A binder to this site on HypA, a hydrogenase maturation factor from Aquifex aeolicus, has to match several kinds of chemistry at once. An exposed strand edge offers backbone hydrogen bonds, the neighboring helices present nonpolar side chains, and charged groups border both. Every structure and outcome here is a computed prediction, with no binding measured.

Target sequence: MHEFSIVQSLLTLIEDYARENNAKSVTKVVVSIGVLSGVEPHLLEMAFNTFKEGTVAEKAELIMEIEKLKIKCMDCGKESEKEELNMLCPGCGSLNTQIISGQDMFLKSLELEVD

The starting design, a 94-residue minibinder, meets this surface mainly with a strand, the loop after it and two helices.

Starting sequence: GPAGVREIIPGAPGRYYFTIHEPFSAKPTIAEHVDFFTRLARRSRTEEHLDAIYDIMVAMVEEEAPPAEAAEARAAMDRVYERALARIRRAAAQ

The predicted pose of the binder on its target:
Amino acid sequence: MHEFSIVQSLLTLIEDYARENNAKSVTKVVVSIGVLSGVEPHLLEMAFNTFKEGTVAEKAELIMEIEKLKIKCMDCGKESEKEELNMLCPGCGSLNTQIISGQDMFLKSLELEVD
Amino acid sequence: GPAGVREIIPGAPGRYYFTIHEPFSAKPTIAEHVDFFTRLARRSRTEEHLDAIYDIMVAMVEEEAPPAEAAEARAAMDRVYERALARIRRAAAQ
């Protein structure tokens, strides 16, 4: 159910944008999905395809871009993209790090057909 | 739009690309689940699709709400489901 609830929120946002721009249809939806978001991409796509019928996005292609974990070390200042999902600074070994990206989901762009 | 930058798609009049960057992780309320189901059910064209969205939305409401609130939301969605089913069946008979 997690991904279906997320798609409900996504489609509501898409519909608001389409209405505000007098769009006839939405043809493409691009989202960014953080590796730490807790979202399974294939389930999100399935949920989108199920709920989009009857909406302005009924024929839209969903494009999912995966956002990597990026951290900033508060001891040495280094910013690092992480392949291993841990909070260790690869430069100095510190655990005093903060997440810069990879936790969230964003609607990045829409392609609209306007009258 | 207020939150996006519109770009023309070359060779495709009437089509625009909007750059946004807006989070969409807000969790819908139970009332918002019922409203969303109502919108989708009114436009559903097949029993298969209507049944699928009904089963999903009922399961979400029952998982997320206390029993009394879930029962009330379920009753509202049942009424919507029955009207949509009748509409679909009438259209299929033509």

## Design 1: G14N+P23K+F24L+A26D

G14N+P23K+F24L+A26D outperforms the start in silico and becomes the current lead. All four edits lie in binder loops. Asn14 keeps glycine's backbone hydrogen bond to target Val114 and adds packing there, while Lys23 stays against target Phe106 and gains a salt bridge to target Asp104.

Leu24 loses phenylalanine's reach to target Val31 and Leu107 but gains a backbone hydrogen bond with target Met105. Asp26 trades a backbone bond to target Ser9 for a hydrogen bond to target His2 and packing against target His2 and Ile6. This comparison alone cannot divide the credit.

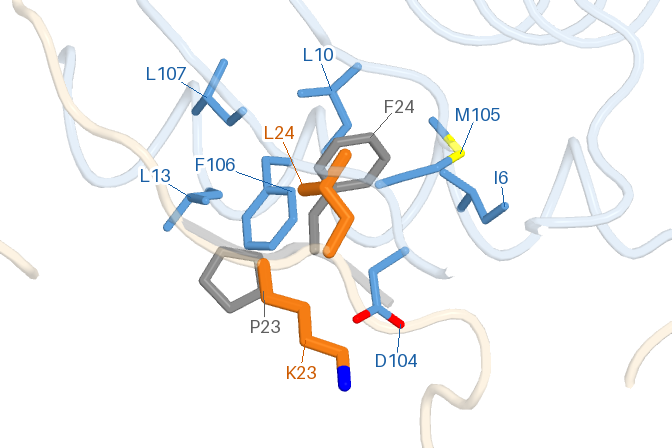
F24L and P23K near target Ile6, Leu10, Asp104 and Phe106, with old side chains gray, new ones orange and target residues blue. The close-ups each come from a single predicted structure, whose polar contacts are dashed; the text follows the consensus of the predictions, so the two can differ.

## Design 2: P2L

P2L is expected to reduce affinity and is set aside. In the binder's N-terminal loop, proline rests against target Tyr17. Leucine also reaches target Asp16 and Glu20, but binder His21 loses its backbone bond to target Leu107. Such shifts elsewhere may offset the local gain, though the cause is unclear.

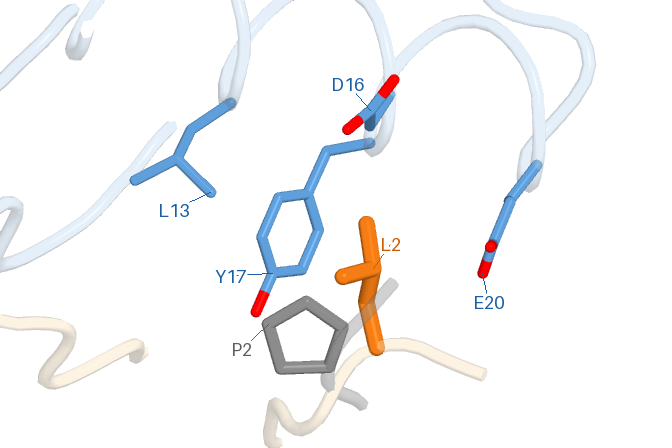
P2L beside target Leu13, Asp16, Tyr17 and Glu20.

## Design 3: Y16T+L24D+S25H+H33L

Y16T+L24D+S25H+H33L is predicted to be severely damaging, and the binder can no longer be placed reliably. In the current lead, which stands, binder Tyr16 pairs with target Leu112, while binder Ser25 and His33 hydrogen-bond to target Ser9 and Gln8, respectively. Binder Leu24 sits among target Ile6, Leu10, Met105 and Phe106. Burying an aspartate there is a plausible cause, but no edit is isolated.

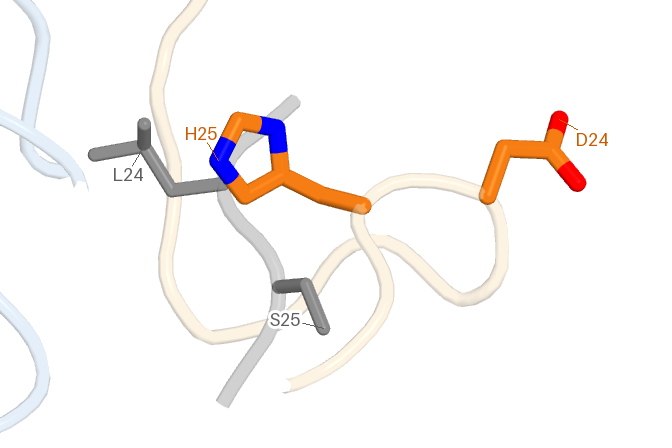
L24D and S25H, with the old binder overlaid on the new pose and no target residue near enough to draw.

## Design 4: F36N

With F36N, predicted affinity is far lower, and the edit is dropped. Phe36, on the binder's first helix, lies against target Gln8, Leu11 and Phe51. With asparagine, the whole binding arrangement becomes uncertain. A small polar amide probably cannot replace the ring's cover of this largely nonpolar patch, which suggests that Phe36 is an anchor.

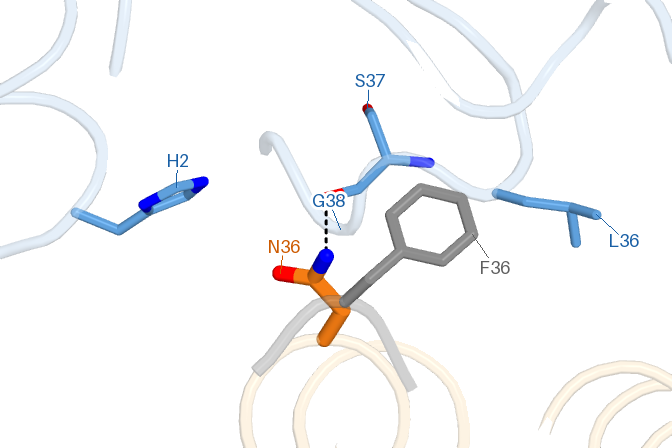
F36N, with the old binder overlaid on the new pose, near target His2, Leu36, Ser37 and Gly38.

## Design 5: N14G

N14G underperforms in silico, so binder Asn14 stays. Restoring glycine preserves the backbone bond to target Val114 but removes the packing against it, and binder Arg15 loses its salt bridge to target Glu111. This isolates one part of Design 1: asparagine appears to help, perhaps by steadying the entry to the binder's strand.

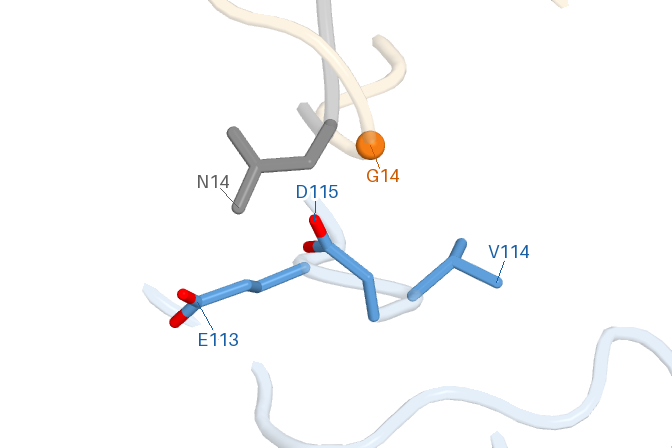
N14G next to target Glu113, Val114 and Asp115.

## Design 6: H21N

H21N is predicted to be damaging and is not kept. The binder's loop histidine contacts target Phe106 and Lys108. Asparagine adds hydrogen bonds to that lysine but leaves the phenylalanine, and binder Arg39 loses its salt bridge to target Glu15. The ring's packing may be worth more than exposed hydrogen bonds, which compete with water.

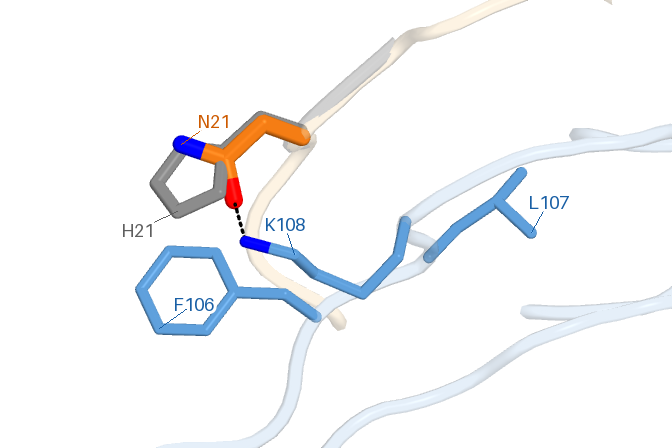
H21N alongside target Phe106, Leu107 and Lys108.

## Design 7: K23E

Predicted affinity is lower with K23E, and binder Lys23 remains. Both side chains lie against target Asp104 and Phe106, but glutamate replaces the salt bridge with a negative charge close to the aspartate. Turning attraction into repulsion is the likely explanation.

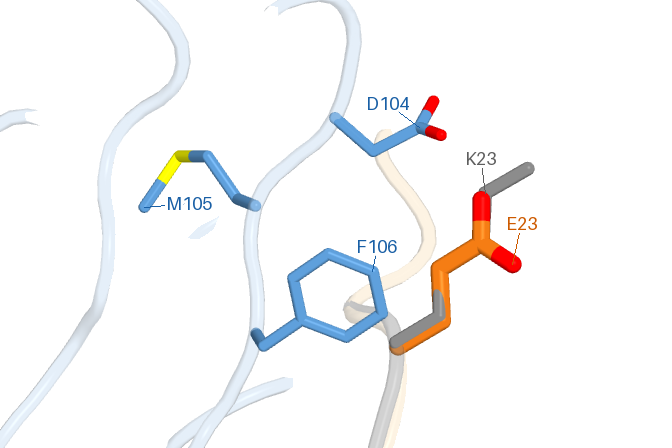
K23E facing target Asp104, Met105 and Phe106.

## Design 8: F18T

F18T is predicted to be tolerated, leaving the current lead in place. On the binder's strand, threonine gives up the ring's contacts with target Tyr17 and Asn21, yet touches target Leu110 and Leu112 and retains the backbone bond to the former. Strand pairing, which suits a β-branched residue, may matter more here than aromatic bulk.

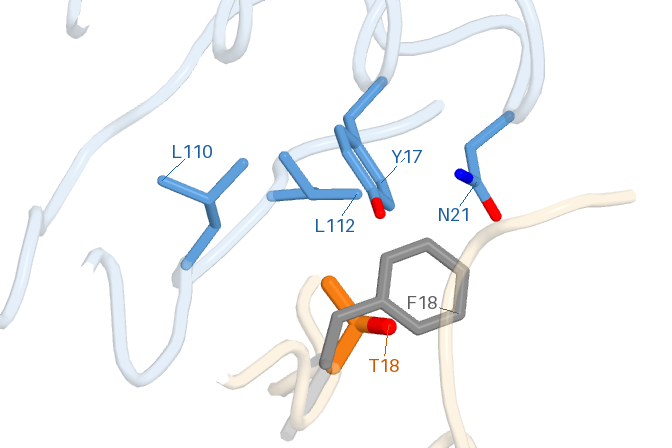
F18T among target Tyr17, Asn21, Leu110 and Leu112.

## Design 9: D26T

D26T is expected to reduce affinity, so binder Asp26 is retained. Threonine still meets target His2 and Ile6 but lacks aspartate's hydrogen bond to the histidine. That polar pairing may account for the difference, although contacts along the binder's strand also shift.

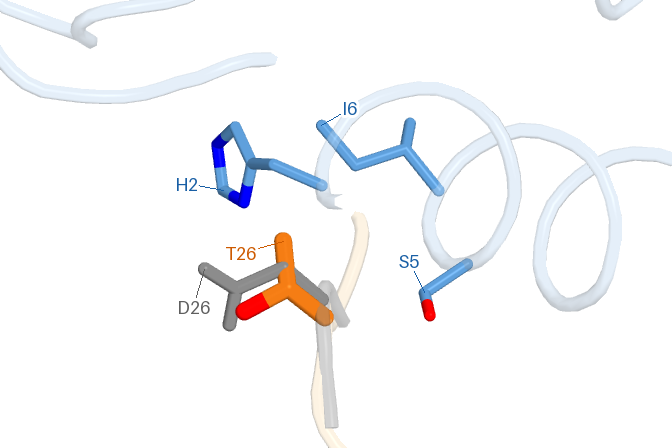
D26T near target His2, Ser5 and Ile6.

## Design 10: M57F

M57F leaves predicted affinity essentially unchanged and is not adopted. Methionine on the binder's second helix touches target Phe51; phenylalanine does too, and extends to target Gln8. Either nonpolar side chain seems adequate, with no evident reward for the added reach.

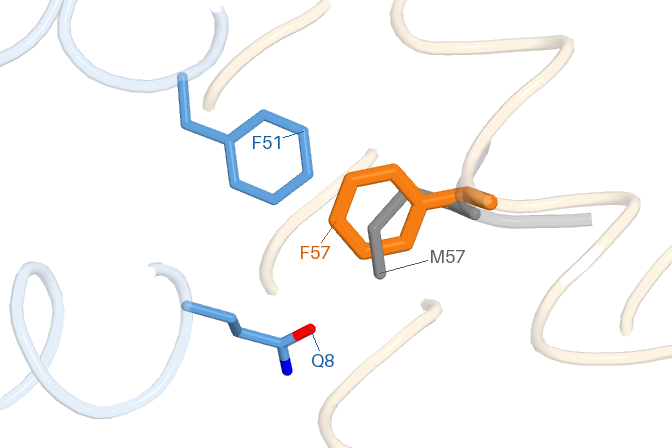
M57F beside target Gln8 and Phe51.

## Design 11: L24I

L24I is predicted to be slightly advantageous, and this design becomes the current lead. Binder Ile24 keeps leucine's packing and its backbone bond to target Met105, while also reaching target Ser9 and Leu107. Branching closer to the backbone may fit this pocket between helix and strand a little more snugly.

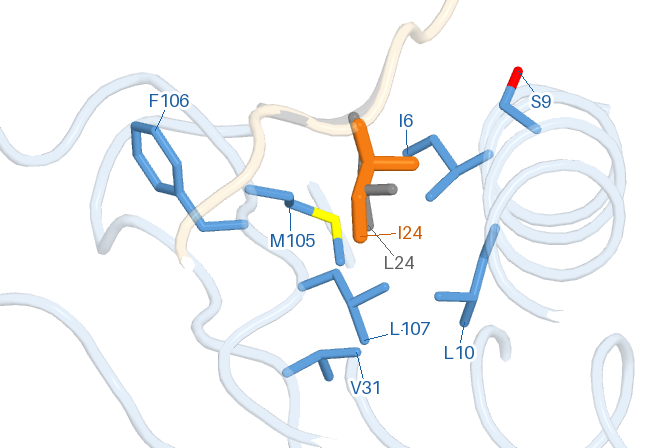
L24I surrounded by target Ile6, Ser9, Leu10, Val31 and Met105 through Leu107.

## Design 12: P2L

In the Ile24 background, P2L performs about as well as the current lead in silico and is left out. Binder Pro2 now contacts both Tyr17 and Glu20 of the target, and leucine adds target Asp16. The penalty from Design 2 does not recur, and the contacts do not clearly say why.

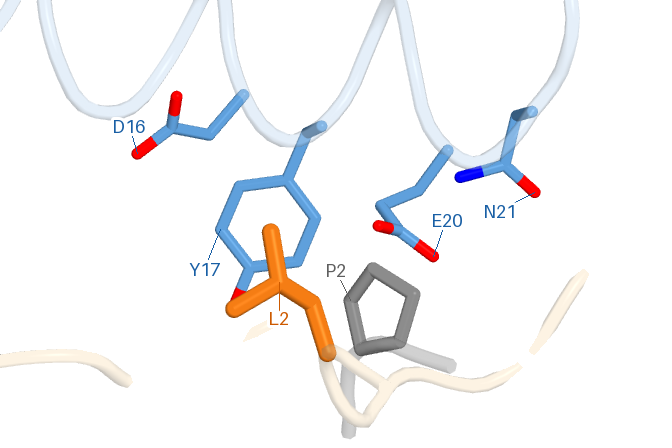
P2L near target Asp16, Tyr17, Glu20 and Asn21.

## Design 13: Y17R

Y17R is expected to enhance affinity slightly and joins the current lead. On the binder's strand, tyrosine simply rests against target Glu111, whereas arginine keeps that contact and forms a salt bridge. Binder Ile24 also comes to touch target Val31. Charge pairing probably supplies the gain, perhaps limited by exposure to water.

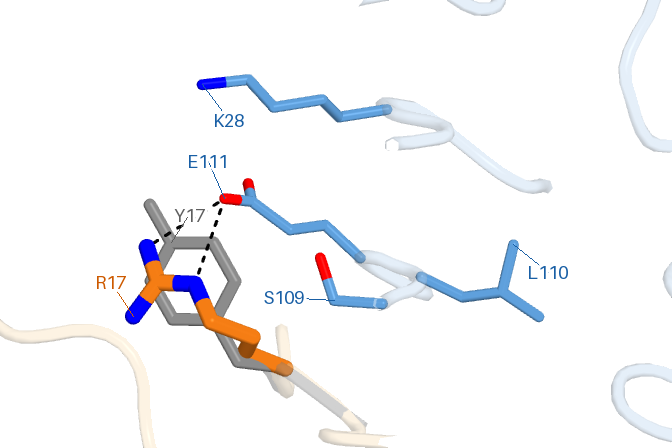
Y17R opposite target Lys28, Ser109, Leu110 and Glu111.

## Design 14: I24L

I24L is predicted to be tolerated, with no clear change, and binder Ile24 stays. Leucine withdraws from target Ser9, Val31 and Leu107 but holds the rest of the pocket and the backbone bond. Read alongside Design 11, this suggests that isoleucine's advantage is marginal and may depend on the background.

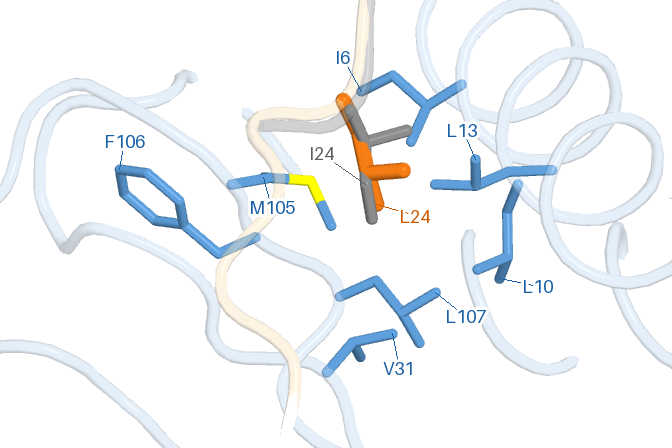
I24L amid target Ile6, Leu10, Leu13, Val31 and Met105 through Leu107.

## Design 15: P2L

With binder Arg17 present, P2L makes little difference to predicted affinity and is not carried forward. Proline contacts target Tyr17, while leucine spreads to target Asp16 and Glu20, with a backbone hydrogen bond to the latter. Extra nonpolar contact with these acidic residues appears to be worth little.

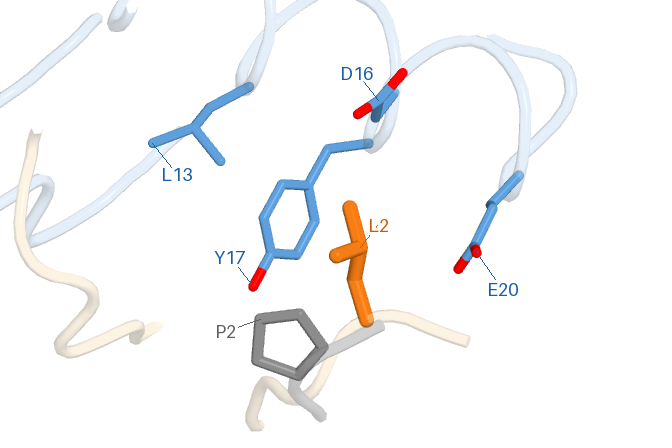
P2L alongside target Leu13, Asp16, Tyr17 and Glu20.

## The final design and the site's preferences

Design 13 is the best overall and far outperforms the start in silico, with a confidently predicted interface. It carries G14N+Y17R+P23K+F24I+A26D.

Final sequence: GPAGVREIIPGAPNRYRFTIHEKISDKPTIAEHVDFFTRLARRSRTEEHLDAIYDIMVAMVEEEAPPAEAAEARAAMDRVYERALARIRRAAAQ

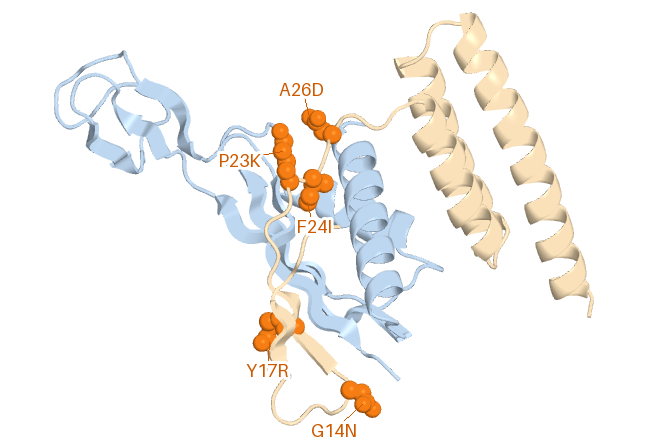
The final complex, with the target pale blue, the binder pale orange and side chains that differ from the start as orange spheres.

The predictions favor a binder that pairs its backbone along the target from Met105 to Val114 and covers the adjacent nonpolar surfaces. Binder Phe36 appears central, sharing target Phe51 with nonpolar residues on both binder helices. Binder position 24 suits isoleucine or leucine against target Ile6 and Leu10.

Around that core, the predictions favor positive charge opposite target acids: binder Lys23 for target Asp104 and, more modestly, binder Arg17 for target Glu111. They also prefer Asn14, His21 and Asp26 in the binder's loops, although the last lacks its hydrogen bond to target His2 in the final model. Binder positions 18 and 57 allow some latitude, and leucine at position 2 earns nothing. The changes they disfavor include a small polar residue at binder position 36, an acid facing target Asp104 and, on less direct evidence, a charge in the pocket around binder position 24.